# A nanobody against a GatB/YqeY domain-containing protein

The starting design was a 125-residue nanobody set against a mostly helical surface of a GatB/YqeY domain-containing protein from Actinomycetota. All structures were modeled, and their implications for binding are estimates that no experiment has tested.

Target sequence: MGIREELAAELKDALRAGDRARKDVIRQIETEVSTTRSEPGFSGEVDDALYQKVIASYVKKMDKSRQEYLEMGERGAAMAEKLAFEIEYLSRWLPKKLGEDETRALVRETIAELGVAGDPKAAGRVTGTLMKSRGGDLDGSLVSRIVAEELGAG

Starting nanobody: EVQLQASGGGFVQPGGSLRLSCAASGYTSRFLTMGWFRQAPGKEREFVSAIRSYGGGETYYADSVKGRFTISRDNSKNTVYLQMNSLRAEDTATYYCAPLALYNGRVLVVSDRYWGQGTQVTVSS

Folding the sequences together gives this model.
Amino acid sequence: MGIREELAAELKDALRAGDRARKDVIRQIETEVSTTRSEPGFSGEVDDALYQKVIASYVKKMDKSRQEYLEMGERGAAMAEKLAFEIEYLSRWLPKKLGEDETRALVRETIAELGVAGDPKAAGRVTGTLMKSRGGDLDGSLVSRIVAEELGAG
Amino acid sequence: EVQLQASGGGFVQPGGSLRLSCAASGYTSRFLTMGWFRQAPGKEREFVSAIRSYGGGETYYADSVKGRFTISRDNSKNTVYLQMNSLRAEDTATYYCAPLALYNGRVLVVSDRYWGQGTQVTVSS
Repeated sequence: MGIREELAAELKDALRAGDRARKDVIRQIETEVSTTRSEPGFSGEVDDALYQKVIASYVKKMDKSRQEYLEMGERGAAMAEKLAFEIEYLSRWLPKKLGEDETRALVRETIAELGVAGDPKAAGRVTGTLMKSRGGDLDGSLVSRIVAEELGAG
Repeated sequence: EVQLQASGGGFVQPGGSLRLSCAASGYTSRFLTMGWFRQAPGKEREFVSAIRSYGGGETYYADSVKGRFTISRDNSKNTVYLQMNSLRAEDTATYYCAPLALYNGRVLVVSDRYWGQGTQVTVSS
């Protein structure tokens, strides 16, 4: 079942259950997909890739806004809560990234394969090799940090 | 509207056990994940454990507590528990329960208004 169909089923369930939070965020995502589809020059399909792109963009913006609302203290608390829900709920449809332990294991393997242990100047080569082979599973910021740690640890 | 009450702390010798409870009143389905944090004097608050209310009820643990602590949930009582075994002096802290969100391997703070008083755990001979 694709993302579009899953969101439609979730919307039906949210309406039946009176779940305003799910309803609102699902409708926002459908609106953004519809807007993208209606743009001049759009020629792609309405598929899982489009939904993931829209969801990822929305989640990134909401995470930034959530942090701003948290800084407002009590005045921003309700909005920060709403955005935290939306971020976690929508993450169900985003590609999962490997966590820190799995990423570190891959970095260590790559360092060994390239023979560059203890060489901080090899960071770009290690990162590039790993992202070329496994980039779809990896968080780039996490990879960069771990590569620096592992090459600096000697 | 939503209130979280952490309890069950106390004094215990190293190697001992305690069970913390986090009772929620006014809880809503908005809180997809609940968790425990702790703060020792002079240190920043740190993540301890989390449990999701959806999917298979996935659980998450900080590396420092894996294998020793177990988080669980009783939905009929709106209560989350933290079973702490093999306690060590470094587990001494005030423990807080709060809603959180999990995103991209990161623990996101939902709001500062749920921390409450917490419950003190002291591990000392």

Numbering is sequential along each chain and follows no antibody scheme. In CDR1 and CDR2, Thr33, Arg52 and Tyr54 converged on target Glu88, while Leu32 lay against target Phe85, Glu88 and Tyr89. CDR3 covered target Val59, Ala84 and Ile87 and reached the charged target residues Asp63, Arg66, Glu74 and Glu81. Each trial changed the best nanobody so far, called the parent.

## CDR3 near target Asp139 and Glu81

Trial 1 changed Asn104 to Gly. The asparagine had rested on target Lys97 and hydrogen-bonded to target Asp139. With this change, the binder was predicted to grip more tightly, and it became the parent. Gly104 only grazed those residues, but binder Tyr103 gained contact with target Asp63. Glycine's flexibility may have let the loop settle better.

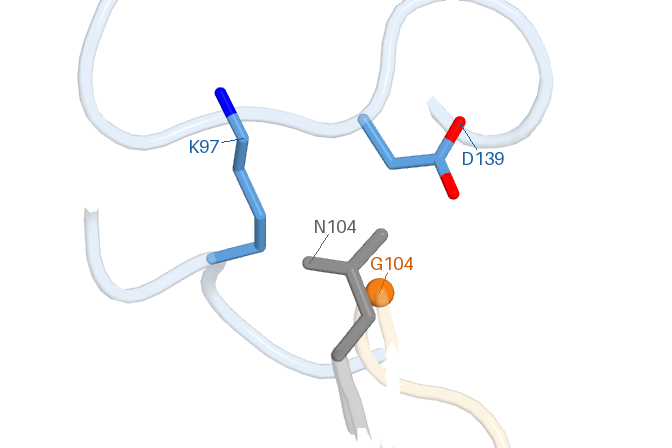
Asn104 to Gly beside target Lys97 and Asp139, with the old side chain gray, the new residue orange and target residues blue. Only one of the repeated predictions is pictured each time, with dashes for its possible hydrogen bonds; only those that persist from model to model count as bonds in the text.

Trial 2 changed Ser111 to Phe and Tyr114 to Val. Both old residues had touched and hydrogen-bonded to target Glu81. The predicted effect on affinity was strongly detrimental. Phe111 still lay against the glutamate, but Val114 made no lasting contact. Stripping hydroxyl partners from a carboxylate was probably costly, though neither change was tested alone.

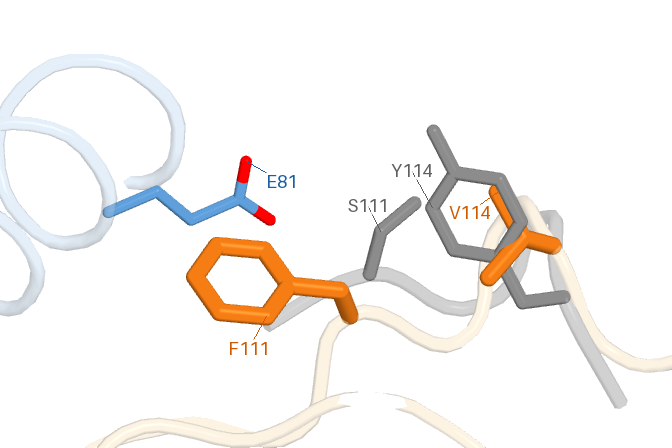
Ser111 to Phe and Tyr114 to Val at target Glu81, with the old binder overlaid on the new pose.

Trial 3 changed Val110, which sat against target Glu81 and Ala84, to Leu. The variant lost much of its predicted affinity, and no reliable pose emerged. This parent's loop may have had trouble accommodating the longer side chain.

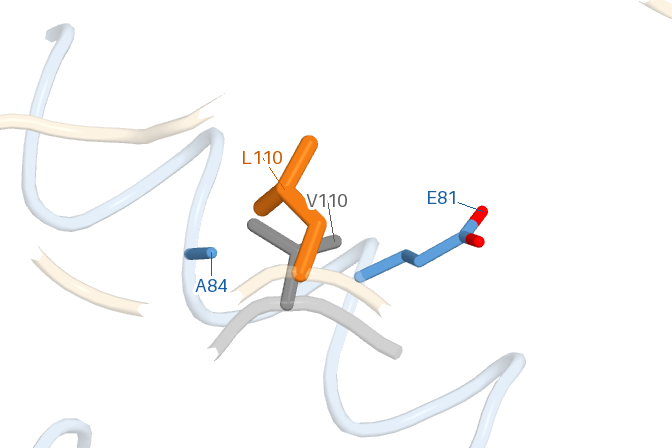
Val110 to Leu beside target Glu81 and Ala84.

## CDR1, CDR2 and the flanks of CDR3

Trial 4 changed Leu32 to Asp and Arg113 to Leu. Leu32 had touched target Phe85, Glu88 and Tyr89, while Arg113 had touched target Ala77 and formed salt bridges with target Glu74 and Glu81. The binder was expected to hold far more loosely than the parent and could not be placed with confidence. An acid beside target Glu88 or the loss of a positive charge near target Glu81 could each have been responsible.

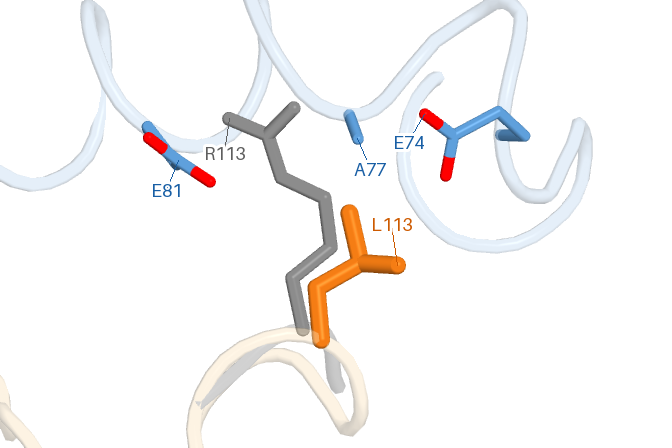
Arg113 to Leu near target Glu74, Ala77 and Glu81, with the variant overlaid on the parent's pose.

Trial 5 changed Ser29 to Phe and Leu102 to Ala. Ser29 had no regular partner, and Leu102 had made a backbone hydrogen bond to target Glu88. The computed effect on affinity was detrimental. Phe29 found no partner either, and Ala102 only brushed target Ile87 and Glu88. The pose shifted, bringing binder Tyr27 and Phe31 onto the target and taking Leu32 off target Tyr89. A large side chain at 102 may help hold its backbone in place.

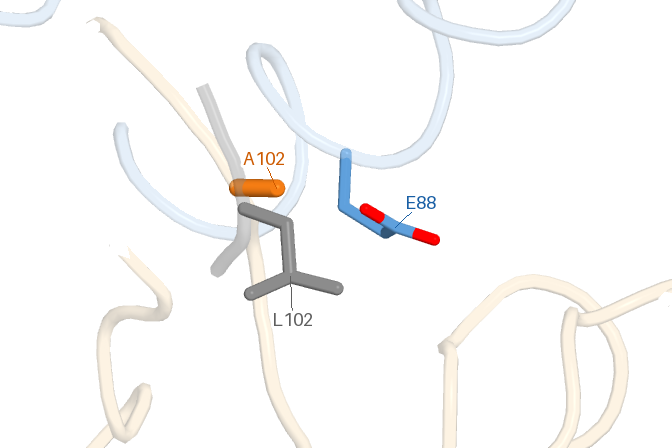
Leu102 to Ala beside target Glu88.

Trial 6 changed Gly55 to Arg and Arg113 to Lys. Gly55 had made no lasting contact, whereas Arg113 had reached target Glu74, Ala77 and Glu81. The variant gained predicted affinity, and both changes were carried forward. Arg55 hydrogen-bonded to the backbone of target Ser91 and lay along target Arg92, despite the nearby positive charge of target Lys96. Lys113 kept only the salt bridge to target Glu81. The new CDR2 contacts plausibly outweighed those lost.

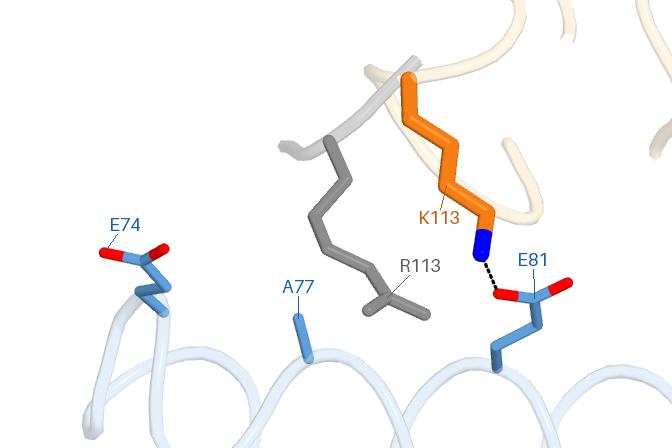
Arg113 to Lys near target Glu74, Ala77 and Glu81.

## Around target Asp63, Arg66 and Glu88

Trial 7 changed Arg55 to Asn and Leu108 to Lys. Arg55 had engaged target Ser91 and Arg92, and Leu108 had covered target Arg66 and Ile87. The modeled grip was far looser than the parent's, with no dependable pose. Losing the arginine's reach may have hurt, as may replacing leucine's nonpolar cover in this parent, but the two effects could not be separated.

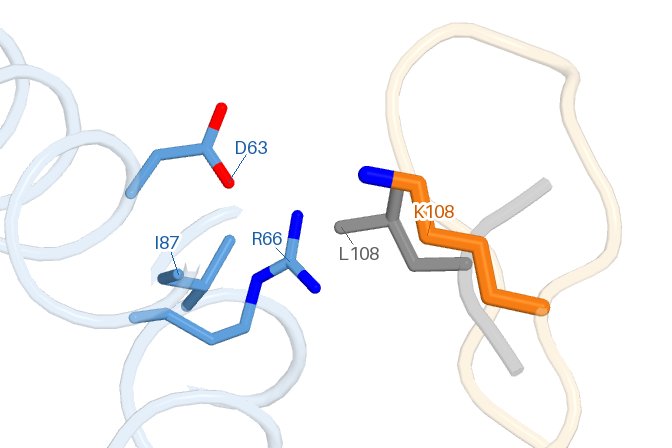
Leu108 to Lys near target Asp63, Arg66 and Ile87.

Trial 8 changed Arg106 to Tyr. The arginine had formed salt bridges with target Asp63 and Asp139 and touched target Leu142, while lying close to target Arg66. The predicted effect on affinity was severely detrimental, and the pose became uncertain. A neutral ring presumably could not replace a flexible positive group between acids.

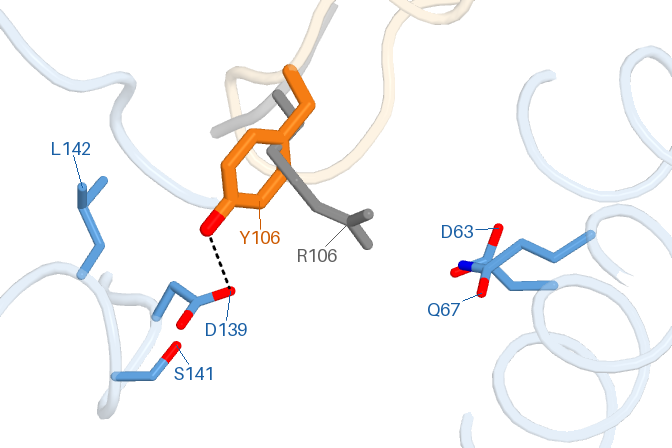
Arg106 to Tyr among target Asp63, Gln67, Asp139, Ser141 and Leu142.

Trial 9 changed Arg52 to Lys and Arg55 to Lys. Arg52 had formed a salt bridge with target Glu88, and Arg55 had contacted target Ser91 and Arg92. The variant was predicted to lose a great deal of affinity. Lys52 scarcely reached the glutamate, and Lys55 stayed against target Arg92 without its hydrogen bond. Binder Leu102 also lost its backbone bond to target Glu88. Since charge was preserved, arginine's length and hydrogen-bonding geometry probably mattered at one or both positions.

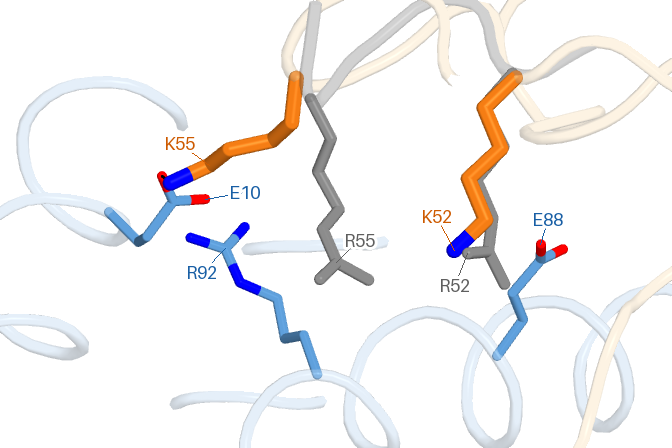
Arg52 to Lys and Arg55 to Lys near target Glu10, Glu88 and Arg92, with the old binder overlaid on the new pose.

Trial 10 changed Leu108 to Phe and Ser111 to Gly. Leu108 had rested on target Arg66 and Ile87, while Ser111 only skimmed target Glu81. The binder was expected to grip more loosely. Phe108 kept the leucine's contacts and added target Ala84, and Gly111 had no stable partner. These contacts did not readily explain the loss.

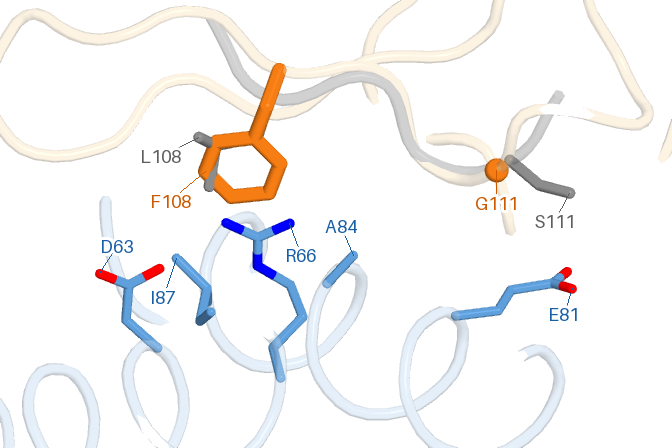
Leu108 to Phe and Ser111 to Gly with target Asp63, Arg66, Glu81, Ala84 and Ile87.

Trial 11 changed Thr33 to Asn and Arg52 to Phe. Both had held target Glu88, Thr33 by a hydrogen bond and Arg52 by a salt bridge. The computed effect on affinity was strongly detrimental, and no trustworthy pose was found. Disrupting the polar network around that glutamate was the likely cause.

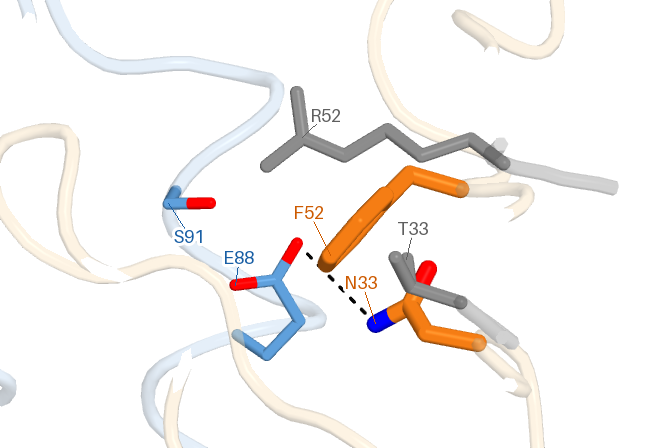
Thr33 to Asn and Arg52 to Phe beside target Glu88 and Ser91.

Trial 12 changed Ala101 to Phe and Leu108 to Lys. Ala101 had touched target Glu88, and Leu108 target Arg66 and Ile87. The variant gained predicted affinity and became the parent. Phe101 spread across target Arg66, Ala84, Ile87 and Glu88. Lys108, though near target Arg66, took over the salt bridge to target Asp63 from binder Arg106. The ring may have replaced the cover that leucine had given, which would explain why the same lysine fared differently in trial 7.

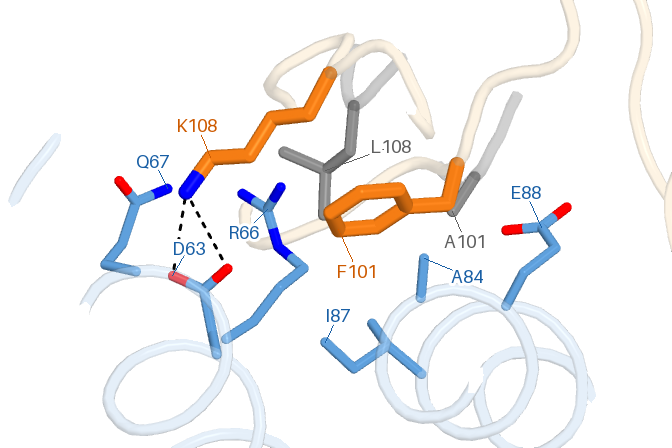
Ala101 to Phe and Leu108 to Lys with target Asp63, Arg66, Ala84, Ile87 and Glu88.

## Peripheral side chains of CDR3

Trial 13 changed Leu100 to Asp and Ser111 to Thr. Leu100 had no persistent target contact, and Ser111 had leaned on target Glu81. The binder was predicted to hold far more loosely, and its placement was unreliable. Aspartate may have disturbed the loop's own packing or been repelled by the acidic surface, though the threonine could also have contributed.

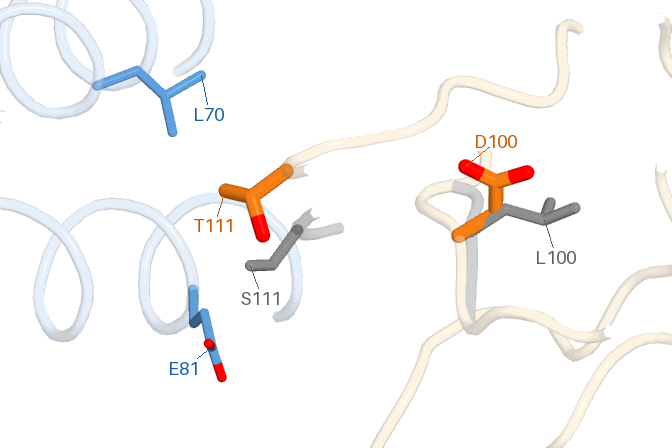
Leu100 to Asp and Ser111 to Thr near target Leu70 and Glu81, with the variant overlaid on the parent's pose.

Trial 14 changed Leu102 to Phe and Val107 to Phe. Leu102 had made its backbone bond to target Glu88, while Val107 had no regular partner. The expected effect on affinity was beneficial, and both changes were kept. Phe102 preserved the bond, and Phe107 gained no lasting contact. Framework Asp63 of the binder lost contacts with target Asp101, as did Arg106 with target Leu142. The contacts gave no clear reason for the gain, although the rings may have steadied the loop.

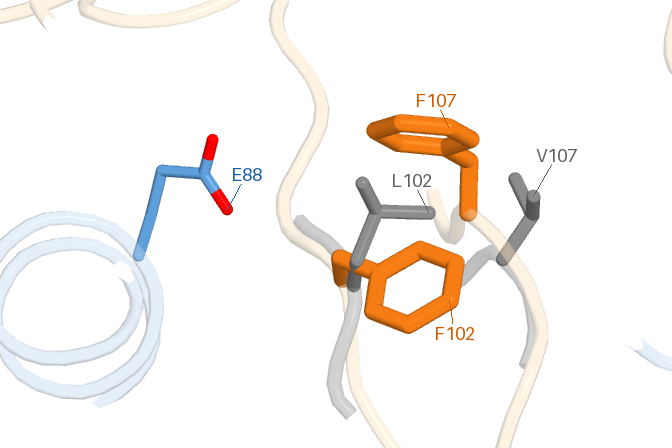
Leu102 to Phe and Val107 to Phe with target Glu88.

## Along the target helix from Glu81 to Arg92

Trial 15 changed Arg52 to Gln and Phe101 to Leu. Arg52 had bonded to target Glu88 and Ser91, and Phe101 had spanned target Arg66, Ala84, Ile87 and Glu88. The variant's predicted affinity fell sharply. Gln52 offered the glutamate only a neutral hydrogen bond, Leu101 missed target Ala84, and binder Tyr103 came off target Ile87. Both the lost charge pair and the thinner packing may have counted.

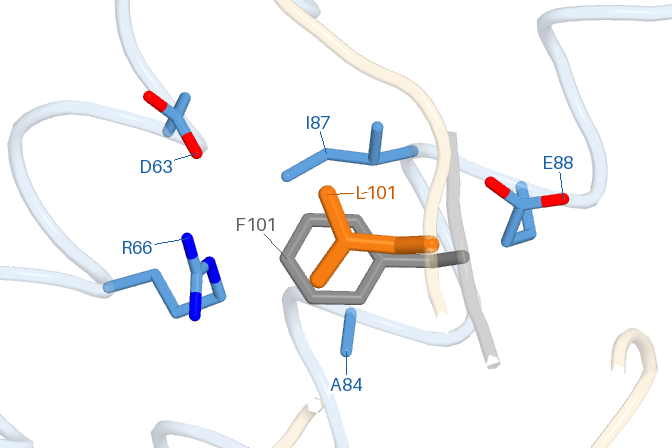
Phe101 to Leu among target Asp63, Arg66, Ala84, Ile87 and Glu88.

Trial 16 again changed Val110, still against target Glu81 and Ala84, to Leu. The binder was predicted to grip about as tightly as the parent, which was retained. Leu110 kept the same partners, and binder Arg55 gained a hydrogen bond to the backbone of target Leu94. The contrast with trial 3 suggested that tolerance for leucine depended on the intervening changes.

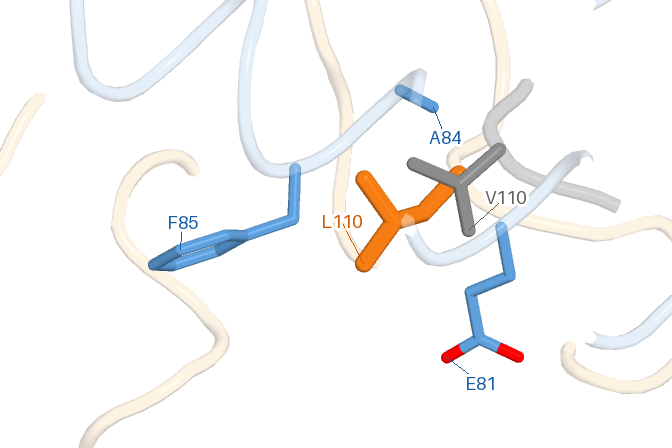
Val110 to Leu beside target Glu81, Ala84 and Phe85.

Trial 17 changed Tyr54, which by then rested on target Arg92, to Thr. The variant roughly kept its predicted affinity and was not carried forward. Thr54 had no consistent contact, while binder Arg106 gained packing against target Glu100. The tyrosine apparently contributed little in this parent.

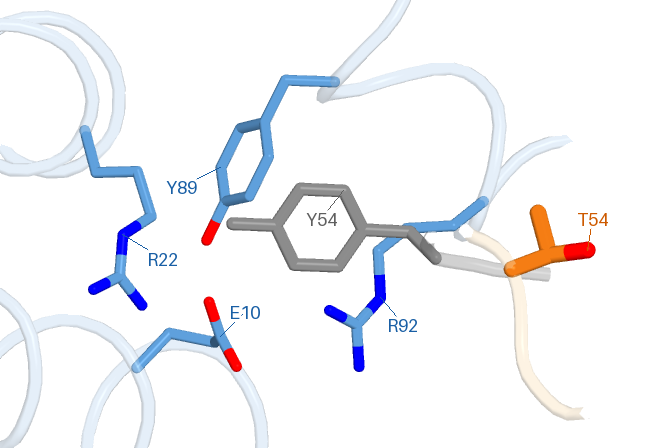
Tyr54 to Thr near target Glu10, Arg22, Tyr89 and Arg92.

## The whole interface

The best design came from trial 14 and was predicted to bind far better than the start, in a confidently modeled pose. It carried Gly55 to Arg, Ala101 to Phe, Leu102 to Phe, Asn104 to Gly, Val107 to Phe, Leu108 to Lys and Arg113 to Lys.

Final nanobody: EVQLQASGGGFVQPGGSLRLSCAASGYTSRFLTMGWFRQAPGKEREFVSAIRSYRGGETYYADSVKGRFTISRDNSKNTVYLQMNSLRAEDTATYYCAPLFFYGGRFKVVSDKYWGQGTQVTVSS

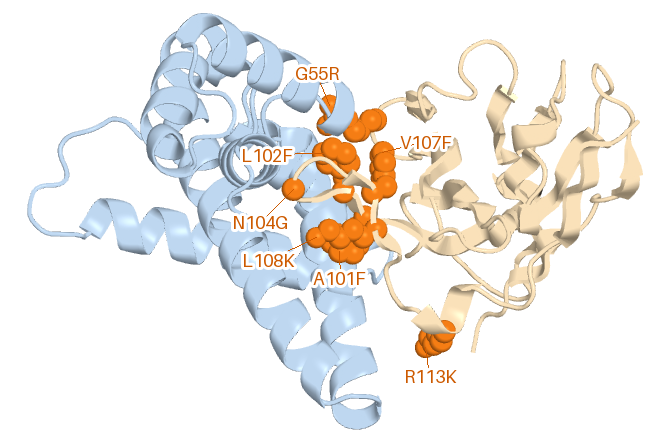
The final complex, with the target pale blue, the binder pale orange and side chains that differ from the start as orange spheres.

The predictions favor a binder centered on target Glu88, with a hydroxyl at 33, arginine at 52 and a backbone hydrogen bond from a bulky residue at 102. Around that center they favor nonpolar cover: Leu32 on target Phe85 and Tyr89, Phe101 on target Ala84 and Ile87, Tyr103 on target Val59 and Ile87, and Val110 on target Ala84. At the edges they favor Arg55 toward target Ser91, glycine at 104, Arg106 near target acids (finally Glu100), and a positive residue at 113 with Tyr114 against target Glu81. Lys108 was favored only together with Phe101, and Phe107 was tried only with Phe102.

The predictions argue against replacing the arginines at 52, 55 and 106, removing the polar partners of target Glu81, or putting acids at 32 and 100. Most of this evidence came from paired changes, so it applies more firmly to the combinations than to any single residue.